# Side-chain changes in a nanobody against a DUF465 domain-containing protein

## The starting interface

The binder is a nanobody (VHH), and its target is a DUF465 domain-containing protein from Acidobacteriota.

Target sequence: MPESANGPDSGFRPLDKHAMDMSTADPVRDELLRTSQQFRDLVNQHAEHEKRLSELQHLSFPSDEEQNEETVLKRQKLAIKDEIYAMMHHAQAGH

Starting nanobody: QVQLVESGGGLVRTGGSLRLSCAASGSNSGIFMAKWYRQAPGLQREWIATIFSLGITRYASSVEGRFTGSRENEETVYLYLNNLEPEDTAVYYCEVLLRHSPDYYWGQGTQVTVSS

This is the structural model for those sequences.
Amino acid sequence: MPESANGPDSGFRPLDKHAMDMSTADPVRDELLRTSQQFRDLVNQHAEHEKRLSELQHLSFPSDEEQNEETVLKRQKLAIKDEIYAMMHHAQAGH
Amino acid sequence: QVQLVESGGGLVRTGGSLRLSCAASGSNSGIFMAKWYRQAPGLQREWIATIFSLGITRYASSVEGRFTGSRENEETVYLYLNNLEPEDTAVYYCEVLLRHSPDYYWGQGTQVTVSS
């Protein structure tokens, strides 16, 4: 892969292997963001889950209910990420 | 307490079709995501389909084009099995992630038998 495949970045760069789920330098992703409300909804849901998870993970002594919520959101976030990638894969393979 | 029930299996001839159902019941039993698996005697359980939260679907290559997953409502998903072959004979299982439970749930399975 070329070192500067998309030209100069304005300070943005994808994180290494540990940030695979947040990379935004993908033409298929950009196209789906422009053309699919369903895709935008998934990306927004993922972001909302991350925001709520951050809040829960900063609690010193979370309640049983808050611990359950954290587990639910973690599992749903993974499922949403998989759904996002499934849409991207489908769009890449067949338009 | 949540219960998950698969149904719709049975005996069908080669080339036939079935509709499997996976239904959750109980308090807060809405399905966020469902996966279908099958297990033939003596073989490992095989993932065959995922039905995601907004209705997007994925399939194993062995069934793509013949099987179709869909969401009926918040508590029920289907798997349509078309153009069945003897090698599709297996117990079919549904695994679900519910909207408000931290646990995955499995049903008891439903038997599909495809005769020559």

All structures and binding effects described here are computed predictions, not experimental measurements. Residues are numbered sequentially along each chain, not by an antibody scheme.

The starting design lies across a helical surface of the target. In CDR1, Phe32 rests against target Gln76, Ala79 and Ile80, and Met33 against Ala79. In CDR2, Phe52, Ser53, Leu54 and Ile56 surround target Glu83, with Leu54 also reaching Gln38 and Leu42. In CDR3, Leu97 lies against target Arg75 and Gln76, Arg99 forms a backbone hydrogen bond with Gln76, Pro102 covers Asn68, Thr71 and Val72, and Tyr104 leans on Arg75.

Each variant is built on the current lead, initially this design, and compared with it. Changes are always in the nanobody.

## The loops along the target's Asn68–Met87 face

L97E produces a large predicted loss. Leu97 lies against target Arg75 and Gln76, whereas the glutamate variant has no reliable pose. Although glutamate could pair with arginine, the site probably needs nonpolar contact with the stems of these long side chains.

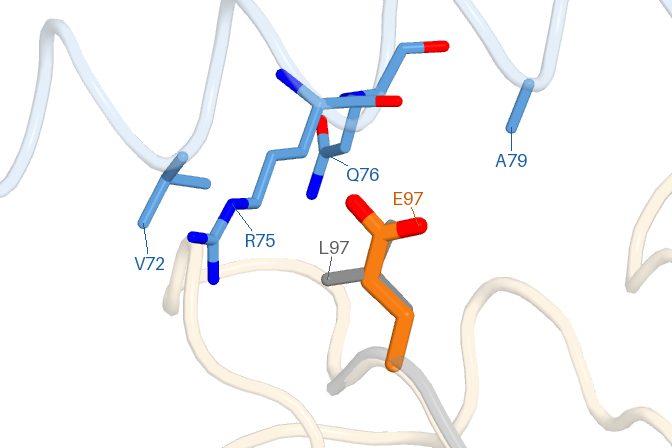
L97E overlaid on the earlier pose near target Arg75 and Gln76, with the old side chain gray, the new one orange and target residues blue. Only one of the repeated predictions is pictured each time, with dashes for its possible hydrogen bonds; the text follows the consensus of the predictions, so the two can differ.

Together, F32P and S53G are expected to hurt badly. They remove the ring that covers target Gln76, Ala79 and Ile80 and the hydroxyl that can hydrogen-bond to Glu83, and no dependable complex emerges. Both could also alter loop shape, so neither can be singled out.

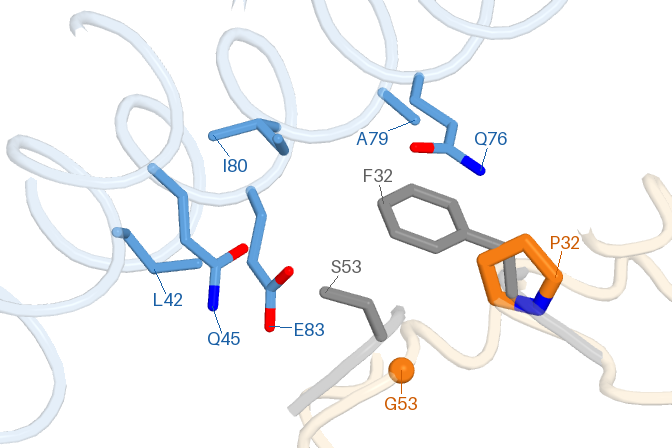
F32P and S53G overlaid on the earlier pose near target Gln76, Ile80 and Glu83.

P102L is predicted to weaken binding greatly. Pro102 fits against target Asn68, Thr71 and Val72 and makes a backbone hydrogen bond with Arg75, but with leucine the binder cannot be placed with confidence. Both residues are nonpolar, which suggests that proline's compact shape or backbone restraint matters.

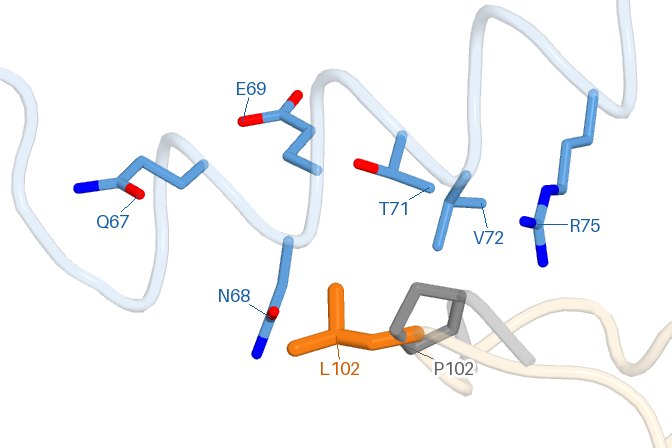
P102L overlaid on the earlier pose near target Asn68, Thr71, Val72 and Arg75.

The variant with F32S and G55Y is inferior by the score. Ser32 trades the ring's packing for a hydrogen bond to target Gln76, while Tyr55, replacing a glycine that grazes Glu83, gains a backbone hydrogen bond with Gln38. The pose shifts, and binder Lys35 forms a salt bridge with Glu83 as Phe52 and Ile56 leave that residue. The new contacts apparently do not make up for the lost packing.

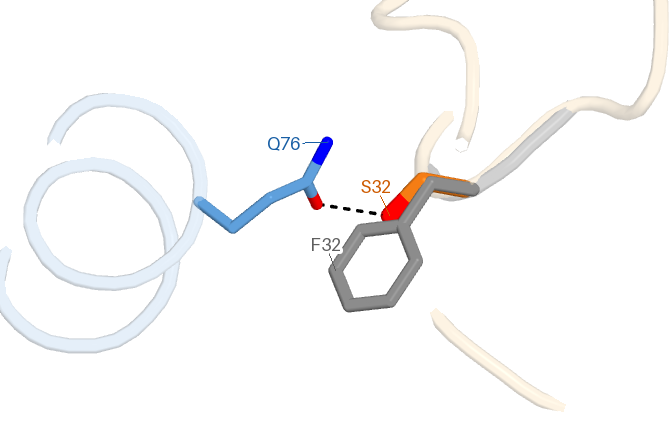
F32S beside target Gln76, with the old binder overlaid on the new pose.

With F32T and P102T, predicted binding is sharply reduced. Small polar side chains replace the rings facing target Ile80 and Val72, and the pose becomes uncertain. Reduced nonpolar contact at either site could be responsible.

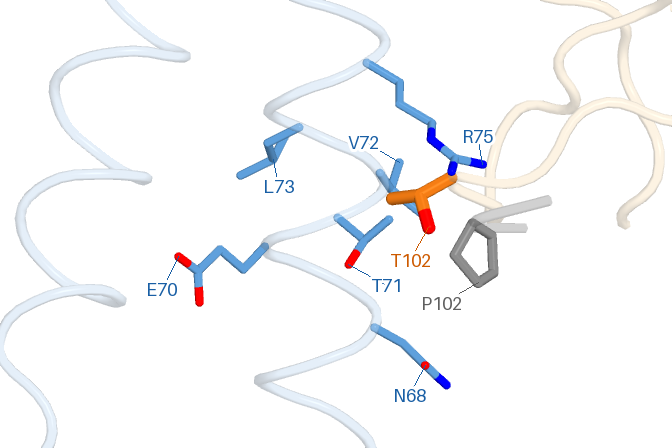
P102T overlaid on the earlier pose near target Thr71, Val72 and Arg75.

Combining I56K with P102E gives a large predicted loss. Ile56 originally touches target Gln38, Glu83 and Met87. Lysine might complement Glu83, and glutamate at 102 might complement Arg75, but the model finds no convincing arrangement to support either pairing.

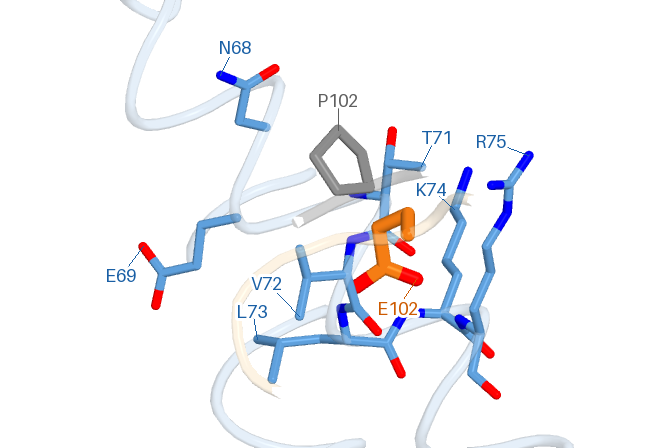
P102E overlaid on the earlier pose near target Thr71, Val72 and Arg75.

L97H with P102E is far inferior by the score. Both CDR3 contacts around target Arg75 become more polar, and again no trustworthy pose results. Their separate effects are unresolved, and the starting design remains the current lead.

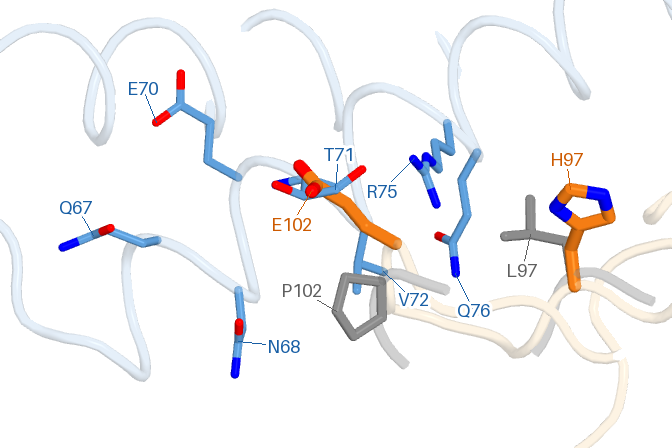
L97H and P102E overlaid on the earlier pose near target Val72, Arg75 and Gln76.

## The CDR2 tip and the central contacts

L54I yields a predicted gain and becomes the current lead. Leu54 touches target Gln38 and Leu42 and makes backbone hydrogen bonds with Gln38 and Glu83. In a shifted pose, Ile54 instead sits against Asp41, Leu42 and Gln45. Binder Phe32 now reaches Gln45 and Phe52 reaches Leu42 and Ile80, while Ile56 leaves Glu83. The benefit may come from this reseating of the aromatic rings more than from isoleucine's own contacts.

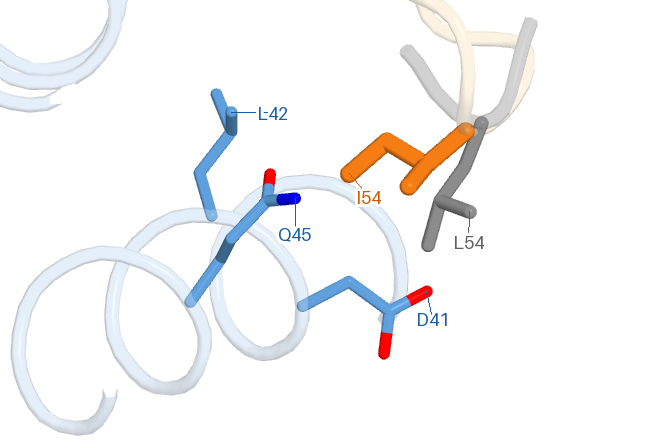
L54I near target Asp41, Leu42 and Gln45, with the old binder overlaid on the new pose.

L97Y is expected to hurt severely. Leucine's contact with target Arg75 and Gln76 gives way to an unreliable pose, perhaps because the larger, rigid ring does not fit the same space.

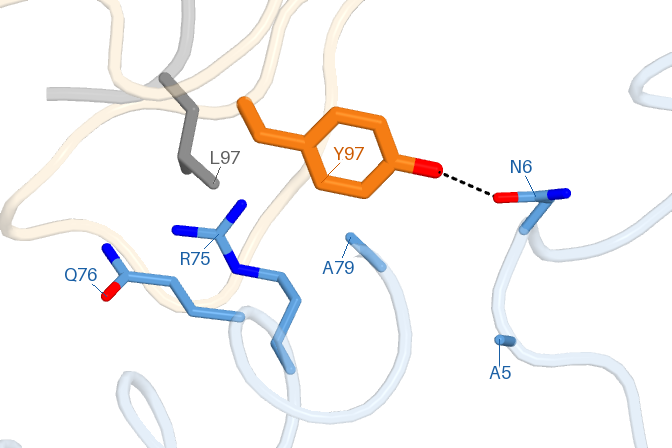
L97Y near target Arg75, Gln76 and Ala79.

S101M and P102L together reduce predicted binding greatly. Ser101 only brushes target Val72, and Met101 makes no lasting contact. Leu102 keeps Thr71 and the backbone hydrogen bond with Arg75 but loses Val72, and binder Ile54 loses Asp41. These modest differences do not fully explain the drop, though it agrees with the result for P102L alone.

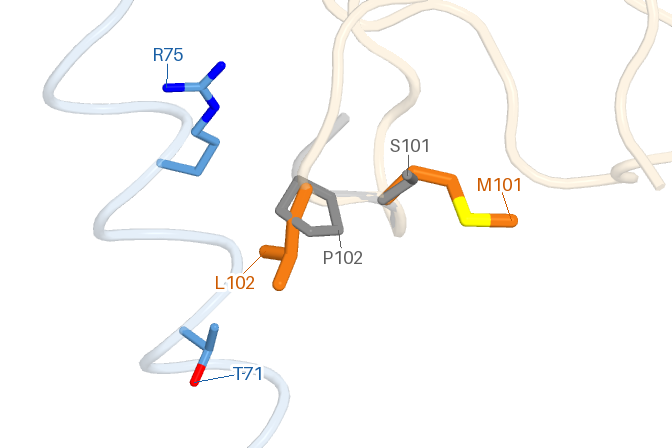
S101M and P102L near target Thr71 and Arg75, with the old binder overlaid on the new pose.

F32H brings a large predicted loss. In the current lead, Phe32 spans target Gln45, Gln76 and Ile80, whereas histidine retains only Gln76. This isolated change suggests that a smaller, more polar ring cannot substitute for the phenyl group against Ile80.

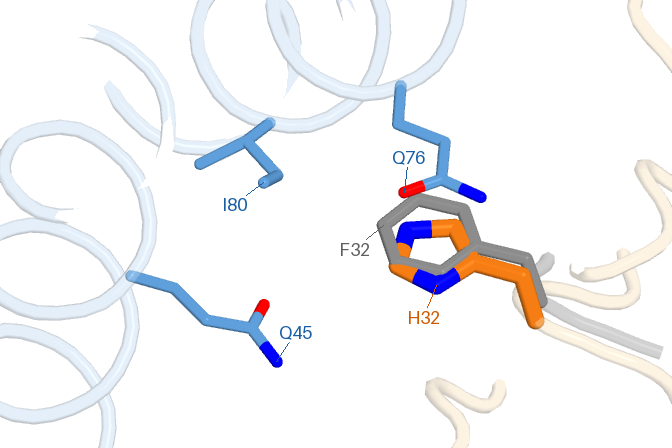
F32H near target Gln45, Gln76 and Ile80.

The pair M33W and T50R is predicted to weaken binding substantially. Met33 rests on target Ala79 and Thr50 lies just within reach of Glu83, but the variant has no well-defined pose. Crowding by either larger side chain may outweigh any attraction between arginine and Glu83.

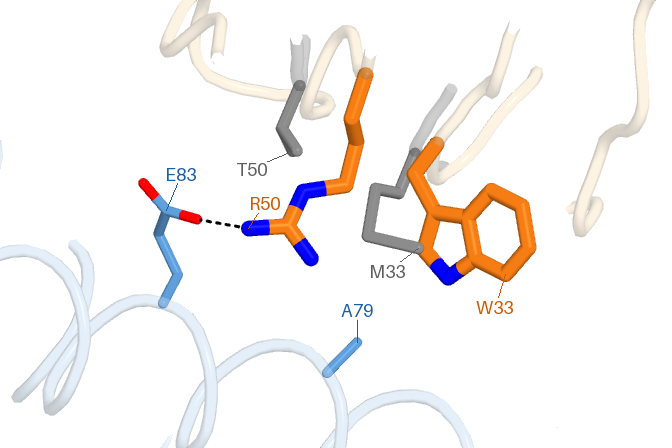
M33W and T50R near target Ala79 and Glu83.

## The interface rim and its neighbors

With I54R and R99K, predicted binding is improved, and both enter the current lead. Arg54 gives up isoleucine's packing on target Asp41, Leu42 and Gln45 and finds no stable partner, while Lys99 preserves the backbone hydrogen bond with Gln76. Binder Phe32 moves from Gln45 to His49, and Thr57 gains a backbone hydrogen bond with Gln38. The contacts do not clearly explain the gain, but they indicate that packing at 54 is dispensable.

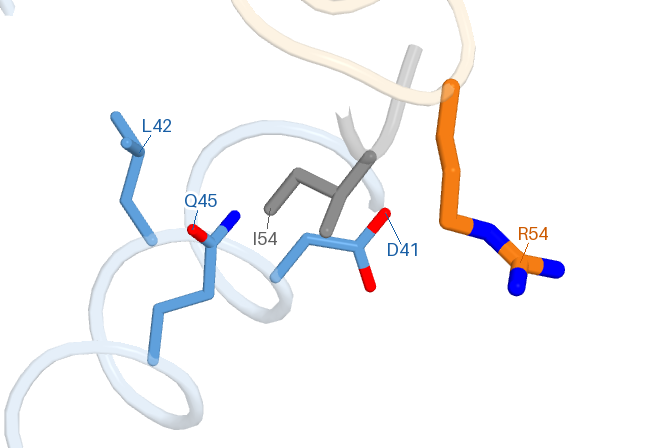
I54R near target Asp41, Leu42 and Gln45.

F32I with T57S is expected to hurt considerably. Phe32 covers target His49, Gln76 and Ile80, whereas Ile32 scarcely reaches Gln76. Ser57 loses the backbone hydrogen bond with Gln38. Either loss could contribute, but isoleucine appears to lack the ring's reach.

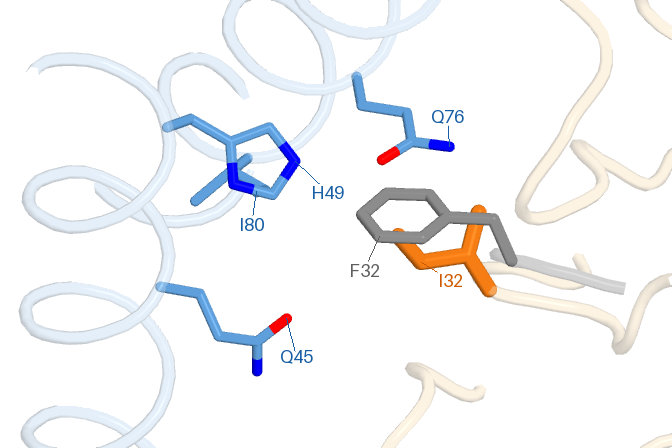
F32I near target His49, Gln76 and Ile80.

L97P and H100Y make a variant that is much inferior by the score. Pro97 no longer holds target Arg75 and Gln76, while Tyr100, like histidine, only skims Asn68 and Val72. The lost leucine contact is the likelier cause, although the changes are not separated.

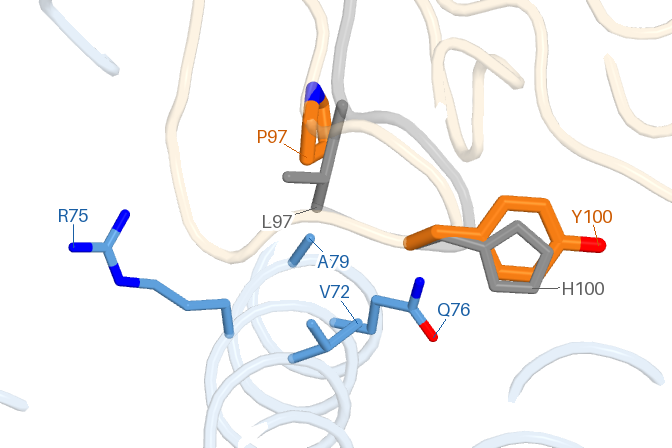
L97P and H100Y near target Val72, Arg75 and Gln76.

G55T and Y104Q are predicted to strengthen binding, and both are kept. Thr55, like glycine, makes only marginal contact with target Gln38. Gln104 replaces tyrosine's packing on Arg75 with a hydrogen bond, a natural role for an amide beside a guanidinium group. Binder Met33 gains Glu83, Phe52 exchanges Glu83 for Gln45, and Pro102 loses its backbone hydrogen bond with Arg75. The glutamine bond may help, but neither change is tested alone.

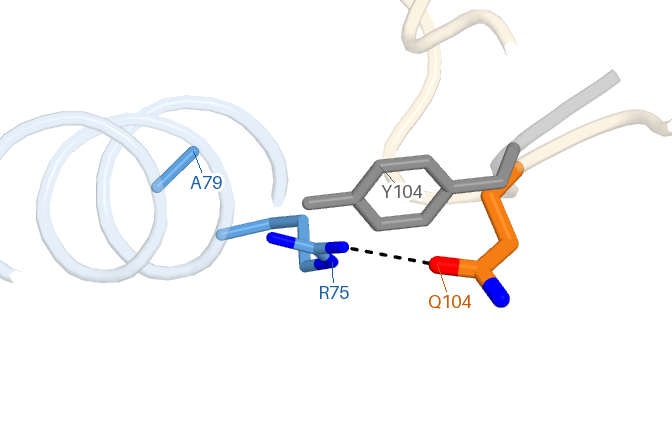
Y104Q near target Arg75 and Ala79.

## The resulting interface and the target's preferences

The best design overall differs from the start by L54R, G55T, R99K and Y104Q. It is far superior to the start by the score, and its interface is modelled with confidence.

Final nanobody: QVQLVESGGGLVRTGGSLRLSCAASGSNSGIFMAKWYRQAPGLQREWIATIFSRTITRYASSVEGRFTGSRENEETVYLYLNNLEPEDTAVYYCEVLLKHSPDQYWGQGTQVTVSS

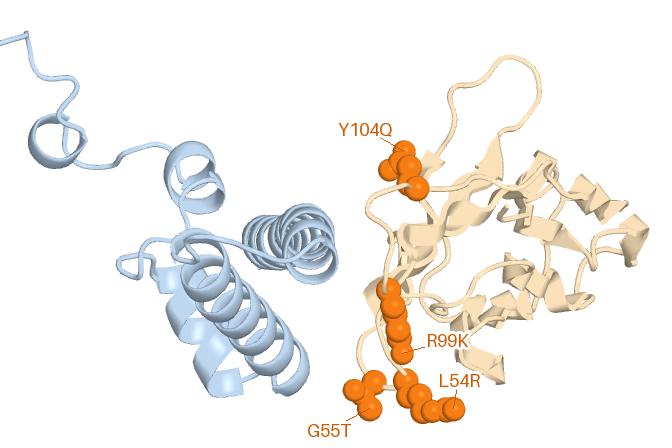
The final complex, with the target pale blue, the binder pale orange and the side chains that differ from the start as orange spheres.

The predictions favor a closely fitted nonpolar core: binder Phe32 against target Gln76 and Ile80, Leu97 against Arg75 and Gln76, and Pro102 against Thr71 and Val72. Every variant that replaces one of these is predicted to bind less well, and single changes support each position. Phe52 and Ile56 extend the packing to target Leu42, and Met33 covers Ala79, although none of these is tested alone.

Around this core, the favored design uses polar partners. Binder Lys35 and Arg58 form salt bridges with target Glu83, Gln104 hydrogen-bonds to Arg75, and Thr57 and Lys99 make backbone hydrogen bonds with Gln38 and Gln76, respectively. Positions 54 and 55 appear to offer room for variation. The predictions argue against a smaller or more polar residue at 32, charge or an aromatic ring at 97, replacing the proline at 102, and enlarging 33 and 50 together.